Substitutions in a nanobody against a catfish CARD8 protein

The target, from caspase recruitment domain-containing protein 8 (isoform X5) of Silurus asotus: MFIYLSAADFVDKHRDILIQKVSSVMEIADGLLSKEMINDELYSTIRAAATSPEKMRILYTNCLTFRAVKEEYYTILKKKNPHLVDKLENGSSNA

The starting nanobody: QVQLQESGGGLVQAGGSLRLSCAKSGRTDSIFVMGWFRQAPGKEREFVAAIRLFSGSANYADSVKGRFTILRDKGMNTAYLQMNSLEPEDTAVYYCAANEGNSKNLENAAFWGQGTQVTVSS

Here is the predicted structure of the unmutated complex.
């Protein structure tokens, strides 16, 4: 029997490696904005940050406290970074 | 679990204003959308307004557009319904509703308050 983490638990558990590995941060921000989950002010703050890790830290600090946002973030991660998501889910099994 | 507590109802003259409050408590990180419904005697409960707590994105029933405004505090623990230009037809029990998901369609919301009476006299 496999026990999978919820989307919310997954993005919380792997915060550190996702901050370092995810480069598609503006695609995530675009998706959240289009679903009205973040406002234009936060979107602009994310866009202005100099590096992908800094953009990711802004996401985690400001909007990834809400389960609904974590779930959408996971959905976008799975779509845009499927190999990274699969590696992290399977790496827990392979460790 | 999440609890919702309404306050601010009462009796007001037609043309007047009233502000309702709904405070959430318990597992507050699970709630993303809050809103208001109302039910007049002998009528079905009807949607009034909803807001996404983080973004501030809101929508309204046509019957209240331009008169009512849904707001939230900076801590996102309280939603408000500012009701202006009140009419006798606004007389109802007003219910707070909340959901964990992103949908502003709160018709089948998981969490409901007990209601607060608003009475608009002519």
């Amino acid at each position: 029997m496999f026990i999978y983490l919820s989307a919310a638990d997954f993005v919380d558990k792997h915060r550190d490696i996702l901050i370092q590995k995810v480069s598609s941060v503006m695609e995530i921000a675009d998706g959240l904005l289009s679903k009205e989950m973040i406002n234009d002010e936060l979107y602009s703050t994310i866009r202005a940050a100099a590096t992908s890790p800094e953009k990711m830290r802004i996401l985690y600090t400001n909007c990834l406290t809400f389960r609904a946002v974590k779930e959408e973030y996971y959905t976008i991660l799975k779509k845009k970074n499927p190999h990274l998501v699969d590696k992290l889910e399977n790496g827990s099994s392979n460790a | 679990q999440v609890q919702l507590q309404e306050s601010g109802g009462g009796l007001v003259q037609a043309g007047g204003s009233l502000r309702l409050s709904c405070a959430k408590s318990g597992r507050t990180d699970s709630i993303f959308v809050m809103g208001w419904f109302r039910q007049a005697p002998g009528k079905e409960r009807e949607f009034v307004a909803a807001i996404r707590l983080f973004s501030g994105s809101a929508n309204y029933a046509d019957s209240v557009k331009g008169r009512f405004t849904i707001l939230r505090d900076k801590g996102m623990n309280t939603a408000y319904l500012q009701m202006n230009s009140l009419e006798p037809e606004d007389t109802a029990v007003y219910y707070c509703a909340a959901n964990e998901g992103n949908s502003k369609n709160l018709e089948n919301a998981a969490f409901w308050g007990q209601g607060t009476q608003v009475t608009v006299s002519s």

The site spans two stretches of the target. One runs from Lys35, in a helix, through the loop residues Glu36, Met37, Ile38 and Asn39 to the helical Leu42. The other includes Asn62 and Cys63 in a helix, Thr65 and Phe66 in a loop, and Arg67, Ala68 and Val69 in a helix. Residues are numbered sequentially along each chain, with no antibody numbering scheme.

All structures and effects on binding here are a model's best guesses, and none has been measured. Each trial is compared with the parent sequence, meaning the best design so far, and substitutions are always in the nanobody.

1. What happens when Glu100 in CDR3 changes to Tyr? The variant is predicted to bind worse, and the parent sequence stays. Glu100 only grazes the target's Ala68, yet with tyrosine there the model cannot place the nanobody reliably. So faint a contact does not explain the loss.

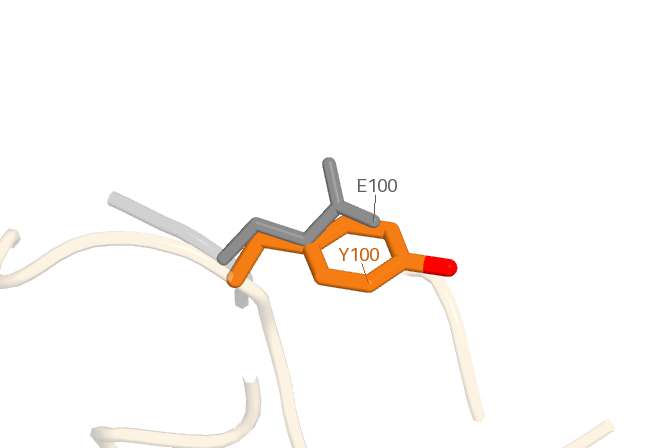
Glu100 to Tyr, with no target residue near enough to draw; in the close-ups the old side chain is gray, the new one orange and target residues blue. These views use one predicted model apiece and draw its polar contacts as dashes; only those that persist from model to model count as bonds in the text.

2. How about Phe32 to Val in CDR1, together with Ser55 to Met in CDR2? The pair underperforms in silico and is dropped. Phe32 lies against the target's Met37, Phe66, Ala68 and Val69, while Ser55 hydrogen-bonds to the backbone of target Glu36 and touches Ile38. The variant has no dependable binding geometry. Valine may cover too little of the hydrophobic patch and methionine lacks the hydroxyl, so either could be responsible.

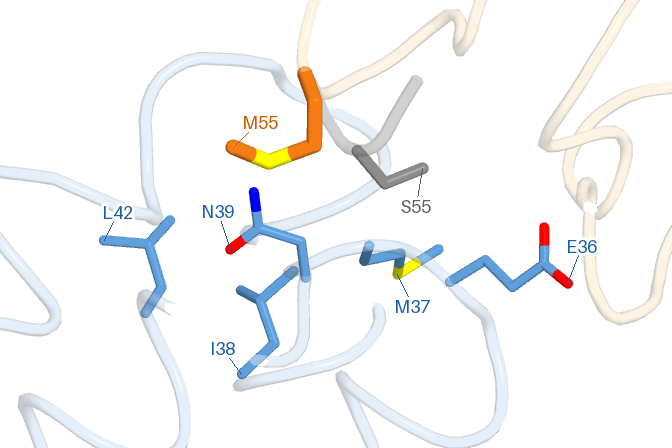
Ser55 to Met, shown with target Glu36, Met37, Ile38, Asn39 and Leu42.

3. What do Asn102 to Asp and Lys104 to Glu do in CDR3? They are expected to reduce affinity sharply, and neither is kept. In the parent sequence, Asn102 hydrogen-bonds to the backbone of target Lys35 and rests on Met37, and Lys104 forms a salt bridge with target Glu36. No trustworthy complex emerges for the variant. Adding negative charge beside a glutamate plausibly causes repulsion, though the two effects cannot be separated.

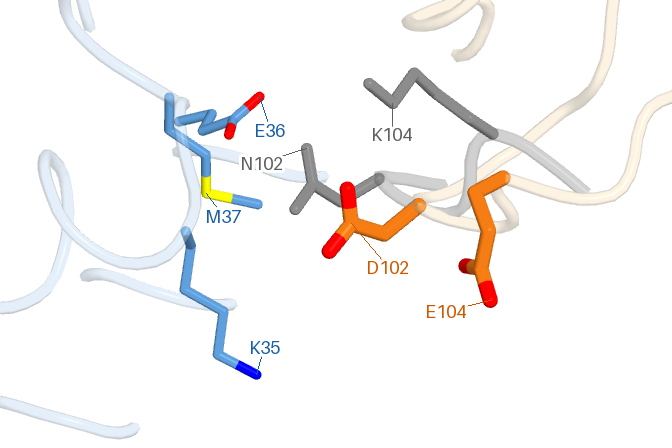
Asn102 to Asp and Lys104 to Glu, beside target Lys35, Glu36 and Met37.

4. What is the effect of Ser57 to Glu in CDR2? Binding is predicted to be far worse, so serine stays. Ser57 touches the target's Glu36 and hydrogen-bonds to it, whereas the variant cannot be positioned with confidence. The likely reason is that a hydrogen-bond donor gives way to a carboxylate, which would repel its former partner.

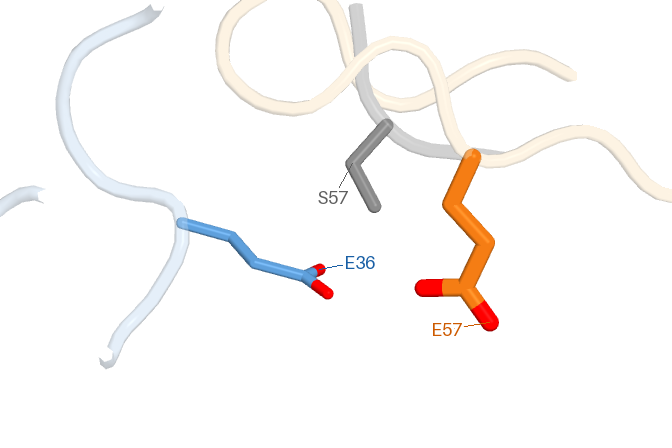
Ser57 to Glu, next to target Glu36.

5. How does the nanobody fare with Phe32 to Thr, Phe54 to Ile and Glu100 to Lys, one in each CDR? It underperforms the parent sequence in silico, and the set is discarded. Phe54 sits against the target's Ile38, Leu42, Asn62, Cys63 and Phe66, adjoining the patch under Phe32. The variant's placement is uncertain. Shrinking both side chains may give up too much hydrophobic contact, but the charge reversal at position 100 could also contribute.

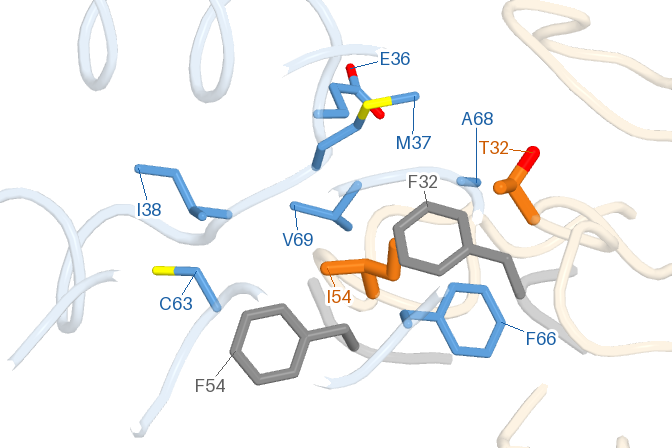
Phe54 to Ile and Phe32 to Thr, with target Glu36, Met37, Ile38, Cys63, Phe66, Ala68 and Val69.

6. What about Ser55 to Arg on its own? A large drop in affinity is expected, and the parent sequence is unchanged. Serine holds its hydroxyl against the backbone of target Glu36, close to Ile38, and with arginine the model finds no convincing arrangement. A positive charge might seem to suit a spot near a glutamate, but the partner here is the main chain, and such close approach probably calls for a short side chain.

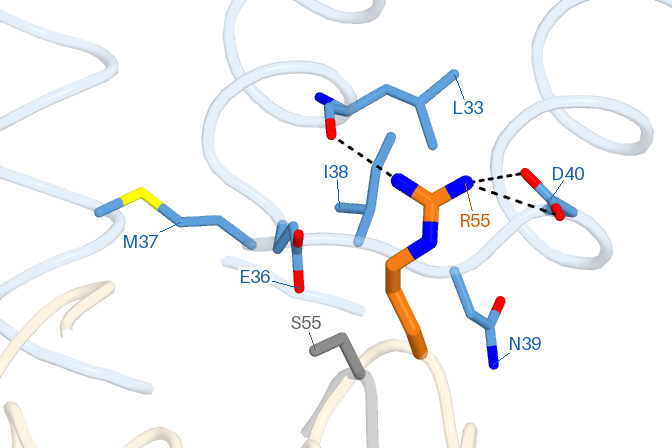
Ser55 to Arg, among target Leu33, Glu36, Met37, Ile38, Asn39 and Asp40.

7. What comes of Ile31 to Leu in CDR1? The variant is predicted to bind worse and is set aside. Ile31 makes no consistent contact with the target, so the contacts cannot say why leucine leaves the complex poorly defined. An indirect effect on the loop carrying the nanobody's Phe32 is one possibility.

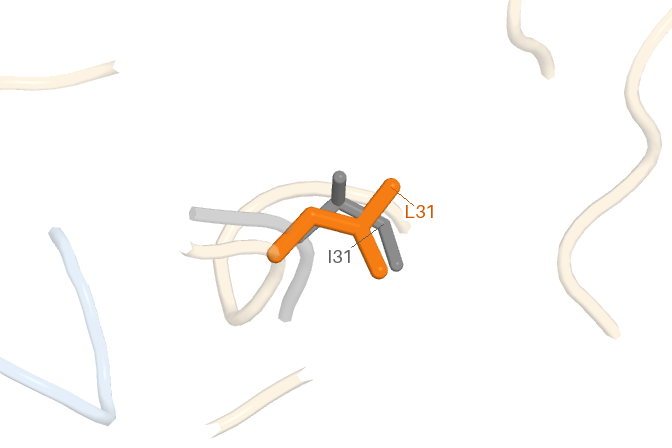
Ile31 to Leu, overlaid on the earlier design's pose, with no target residue close enough to show.

8. What if CDR2 takes Phe54 to Tyr, Ser55 to Glu and Ser57 to Val at once? This combination underperforms by a wide margin in silico and goes no further. It removes the serine hydroxyls that bond to target Glu36, brings an acid near that residue, and adds a polar group to a ring in largely hydrophobic surroundings. No reliable binding mode remains, and any of these changes could be the cause.

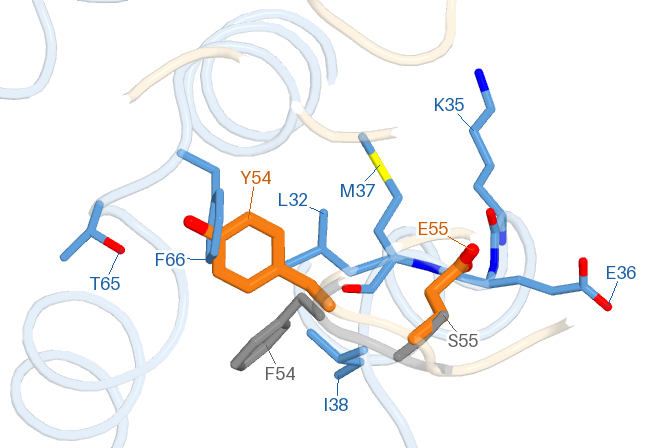
Phe54 to Tyr and Ser55 to Glu, overlaid on the earlier design's pose, with target Leu32, Lys35, Glu36, Met37, Ile38, Thr65 and Phe66.

9. How does Asn102 to Thr turn out? It is expected to reduce affinity, so asparagine is retained. The asparagine reaches the backbone of target Lys35 while leaning on Met37, and the threonine variant has no clear placement. Threonine can also donate a hydrogen bond, but its shorter, branched side chain may not reach the same partner.

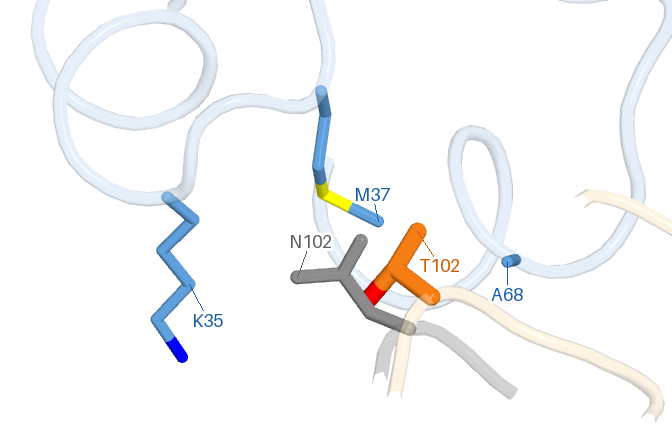
Asn102 to Thr, overlaid on the earlier design's pose, near target Lys35, Met37 and Ala68.

10. And Asn102 to Gly? Predicted binding is worse, and the parent sequence stands. Glycine has no side chain to bond with target Lys35 or cover Met37, and the modelled complex is again uncertain. Together with the threonine result, this suggests that the length and amide group of asparagine suit the position.

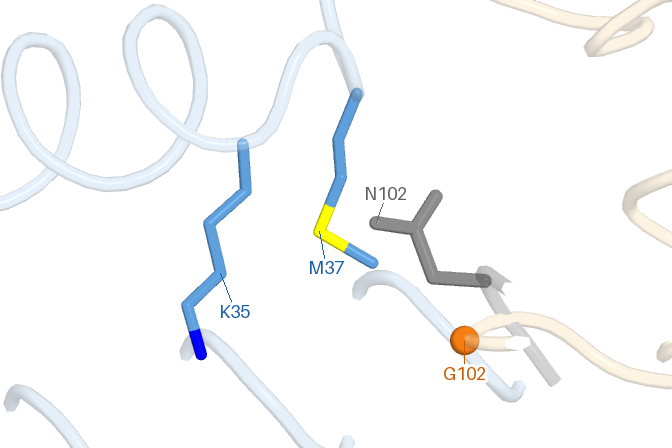
Asn102 to Gly, overlaid on the earlier design's pose, near target Lys35 and Met37.

11. What does Gly101 to Thr do in CDR3? It outperforms in silico, and the variant becomes the parent sequence. Both glycine and threonine merely brush the target's Ala68. Elsewhere, the nanobody's Ser55 gains contact with target Met37, while its Lys104 loses the salt bridge to target Glu36. These shifts do not clearly account for the gain. Threonine may steady the loop, since it allows fewer backbone conformations than glycine.

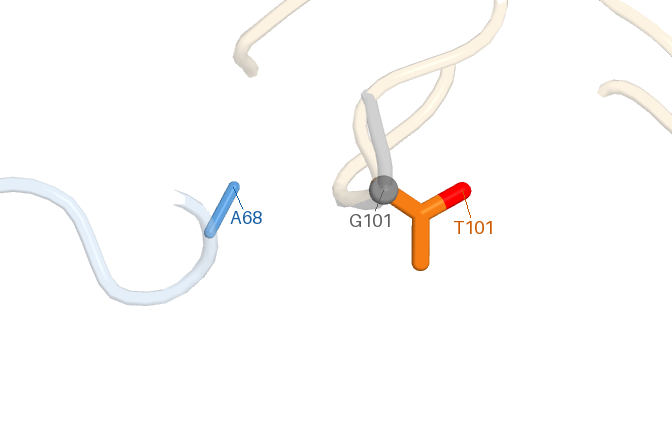
Gly101 to Thr, beside target Ala68.

12. With Thr101 in place, what follows from Arg52 to Lys in CDR2? The variant is predicted to bind much worse and is not kept. Arg52 lies along the target's Glu36 and forms a salt bridge with it, but the lysine variant cannot be placed reliably. Since the charge is preserved, the difference presumably lies in how the side chain fits among its neighbours in this particular sequence.

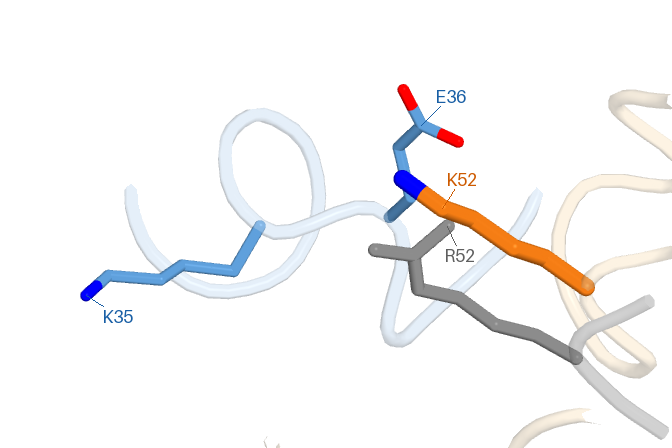
Arg52 to Lys, with target Lys35 and Glu36.

13. What about Arg52 to Tyr? Affinity is expected to fall steeply, and arginine stays. Tyrosine is uncharged and cannot form the salt bridge with target Glu36, and the model settles on no credible complex. The missing charge and the rigid ring may both contribute.

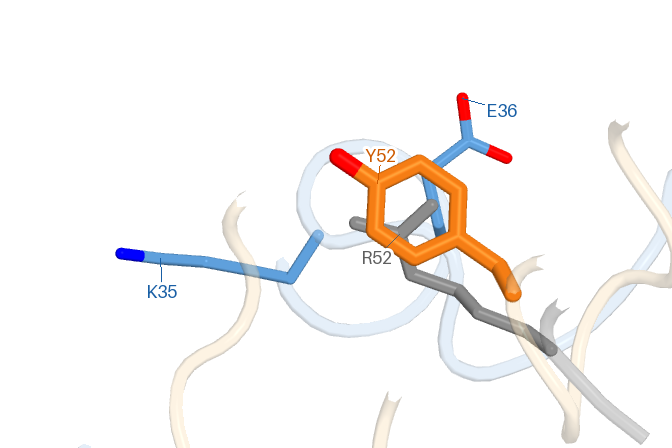
Arg52 to Tyr, with target Lys35 and Glu36.

14. How do Ser55 to Ile and Asn102 to Asp behave together? The pair greatly underperforms in silico and is dropped. Ser55 and Asn102 hydrogen-bond to the target backbone at Glu36 and Lys35 respectively, and both touch Met37. Neither isoleucine nor charged aspartate can donate a side-chain hydrogen bond, which may be why the binding geometry becomes doubtful. Their separate shares are unknown.

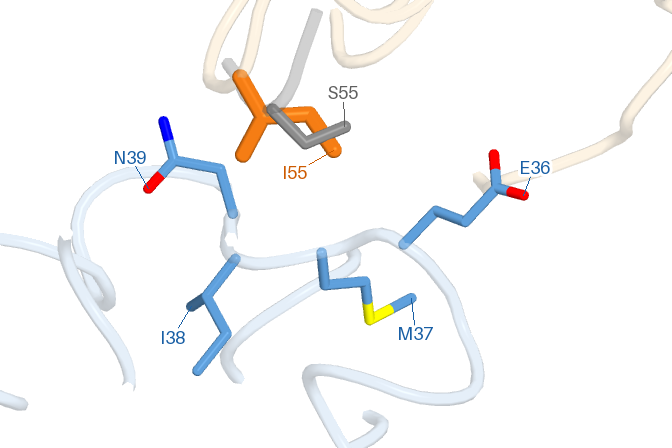
Ser55 to Ile, against target Glu36, Met37, Ile38 and Asn39.

15. What results from Phe32 to Trp with Ser55 to Thr? The variant is predicted to bind worse, so the parent sequence carries on. Trp32 meets the same target residues as phenylalanine: Met37, Phe66, Ala68 and Val69. Thr55 still touches target Met37 and Ile38 but lacks the hydrogen bond to the Glu36 backbone, and the nanobody's Phe54 loses contact with target Ile38. These losses could explain the result, though neither substitution can be singled out.

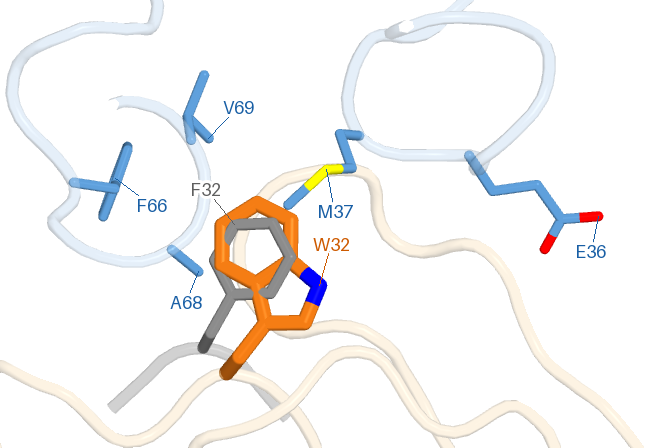
Phe32 to Trp, with target Glu36, Met37, Phe66, Ala68 and Val69.

16. What happens when Arg52 to Lys is paired with Phe54 to Leu? The pair is expected to enhance affinity and joins Thr101 in the parent sequence. Lys52 keeps the contact and salt bridge with target Glu36 and adds a hydrogen bond to the backbone of Lys35. Leu54 stays against target Ile38, Cys63 and Phe66 but gives up Leu42 and Asn62. Elsewhere, the nanobody's Asp29 forms a backbone-to-backbone hydrogen bond with target Arg67, its Leu53 meets target Phe66, and the backbone of its Ser55 bonds to target Asn39. Lys52 alone fares badly in trial 12, so leucine makes the difference in this background, perhaps by letting CDR2 settle more closely. Leu54 is not tested without Lys52.

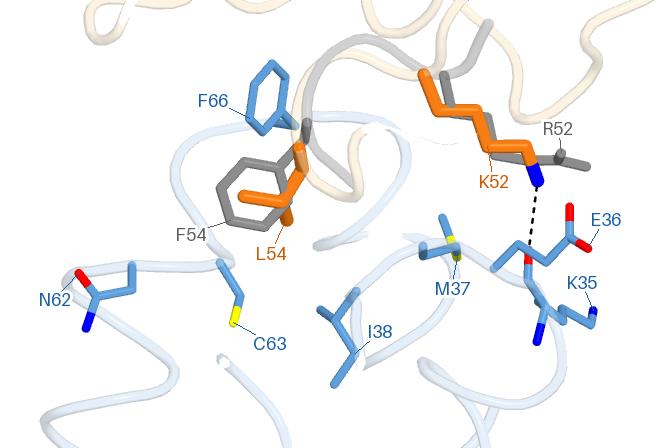
Phe54 to Leu and Arg52 to Lys, with target Lys35, Glu36, Met37, Ile38, Asn62, Cys63 and Phe66.

17. What about Ser30 to Leu and Ile31 to Val in CDR1, with Lys104 to Trp in CDR3? The variant is predicted to bind better, and all three are carried forward. Ser30 has no lasting contact, whereas Leu30 rests against target Arg67, whose side chain has a nonpolar stem. Val31 skims target Phe66, as Ile31 does by this stage. Lys104 has regained its salt bridge to target Glu36 in the parent sequence, but Trp104 only grazes that residue, and the nanobody's Ser57 loses its hydrogen bond to it too. The new leucine contact may outweigh those losses, although no substitution here is isolated.

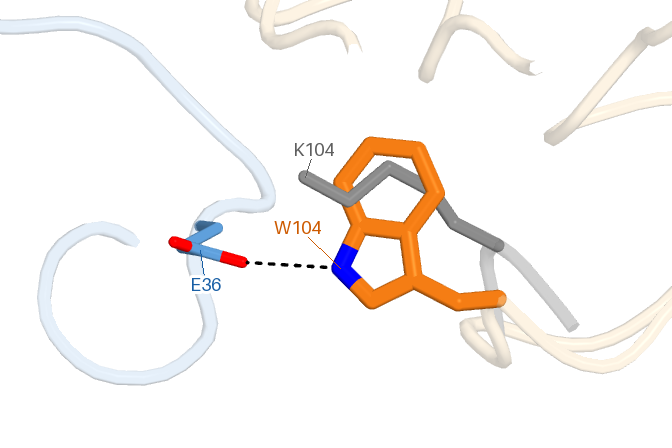
Lys104 to Trp, near target Glu36.

18. How do Leu30 to Ser and Ser55 to Gly compare with that design? They underperform in silico, and neither is kept. Ser30 makes only slight contact with target Arg67. Gly55 retains the backbone hydrogen bond to target Asn39 and gains one to the Met37 backbone, but it loses serine's bond to the Glu36 backbone and its close contact with Ile38 and Asn39. The new bond apparently does not make up for the side-chain contacts lost across the two positions.

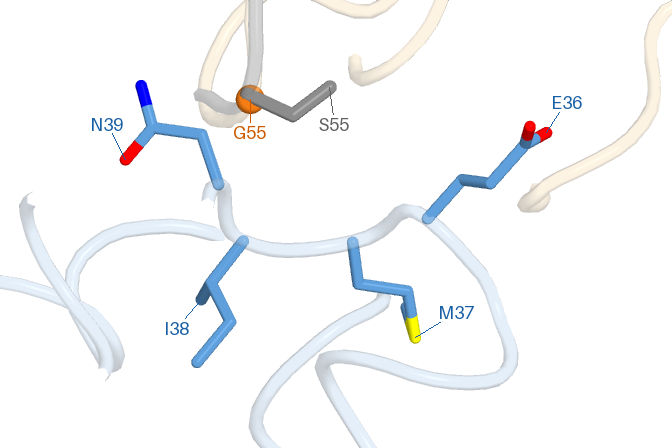
Ser55 to Gly, with target Glu36, Met37, Ile38 and Asn39.

19. What do Asp29 to Leu, Glu100 to Met and Trp104 to His do together? They are expected to reduce affinity greatly, leaving the parent sequence as it is. Asp29 bonds to target Arg67 through the backbone, which leucine could in principle also do, and Glu100 and Trp104 only brush target Ala68 and Glu36. The contacts therefore say little about why the variant has no reliable placement. Altered loop shapes, or the loss of an acid near Arg67, may play a part.

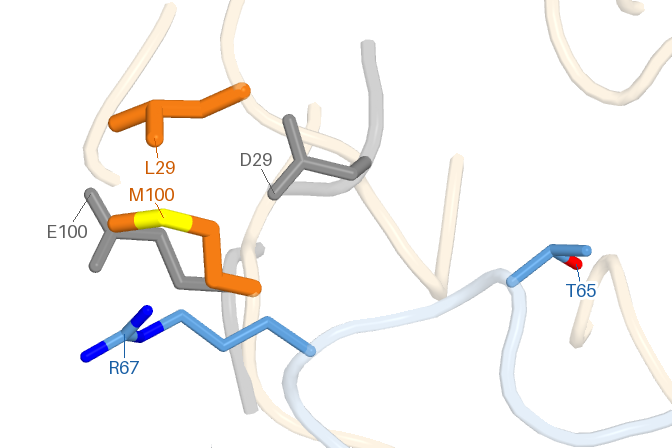
Asp29 to Leu and Glu100 to Met, overlaid on the earlier design's pose, with target Thr65 and Arg67.

The best design overall comes from trial 17 and carries Ser30 to Leu, Ile31 to Val, Arg52 to Lys, Phe54 to Leu, Gly101 to Thr and Lys104 to Trp. It is predicted to bind far better than the starting nanobody, with a confidently modelled interface.

Its sequence: QVQLQESGGGLVQAGGSLRLSCAKSGRTDLVFVMGWFRQAPGKEREFVAAIKLLSGSANYADSVKGRFTILRDKGMNTAYLQMNSLEPEDTAVYYCAANETNSWNLENAAFWGQGTQVTVSS

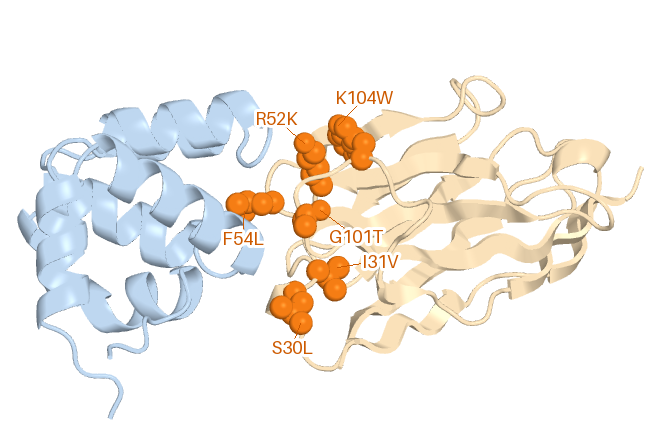
The whole final complex, with the target pale blue, the nanobody pale orange and the side chains that differ from the start as orange spheres.

What does this target want from a binder? The predictions favor hydrophobic cover around its Phe66. The nanobody's Phe32 spans target Met37, Phe66, Ala68 and Val69, while its Leu54 meets target Ile38, Cys63, Phe66 and, in the final model, Leu42. The nanobody's Leu53 and framework Met76 also lie against Phe66. At the edge, its Leu30 and the backbone of its Asp29 engage target Arg67, although its Arg27 leaves a like charge nearby.

Along the target's stretch from Lys35 to Asn39, the predictions favor well-placed hydrogen-bond donors: a small serine at nanobody position 55, an asparagine at 102, and a positive side chain at 52 to pair with target Glu36. Lysine suits position 52 when accompanied by Leu54, while the salt bridge from position 104 appears dispensable. Threonine is preferred to glycine at 101, despite making little contact.

The predictions argue against acidic side chains near target Glu36, bulky replacements for the nanobody's Ser55, and shortening its Asn102. Every variant that replaces its Phe32 or Glu100 also does worse in silico, though mostly in combination with other substitutions.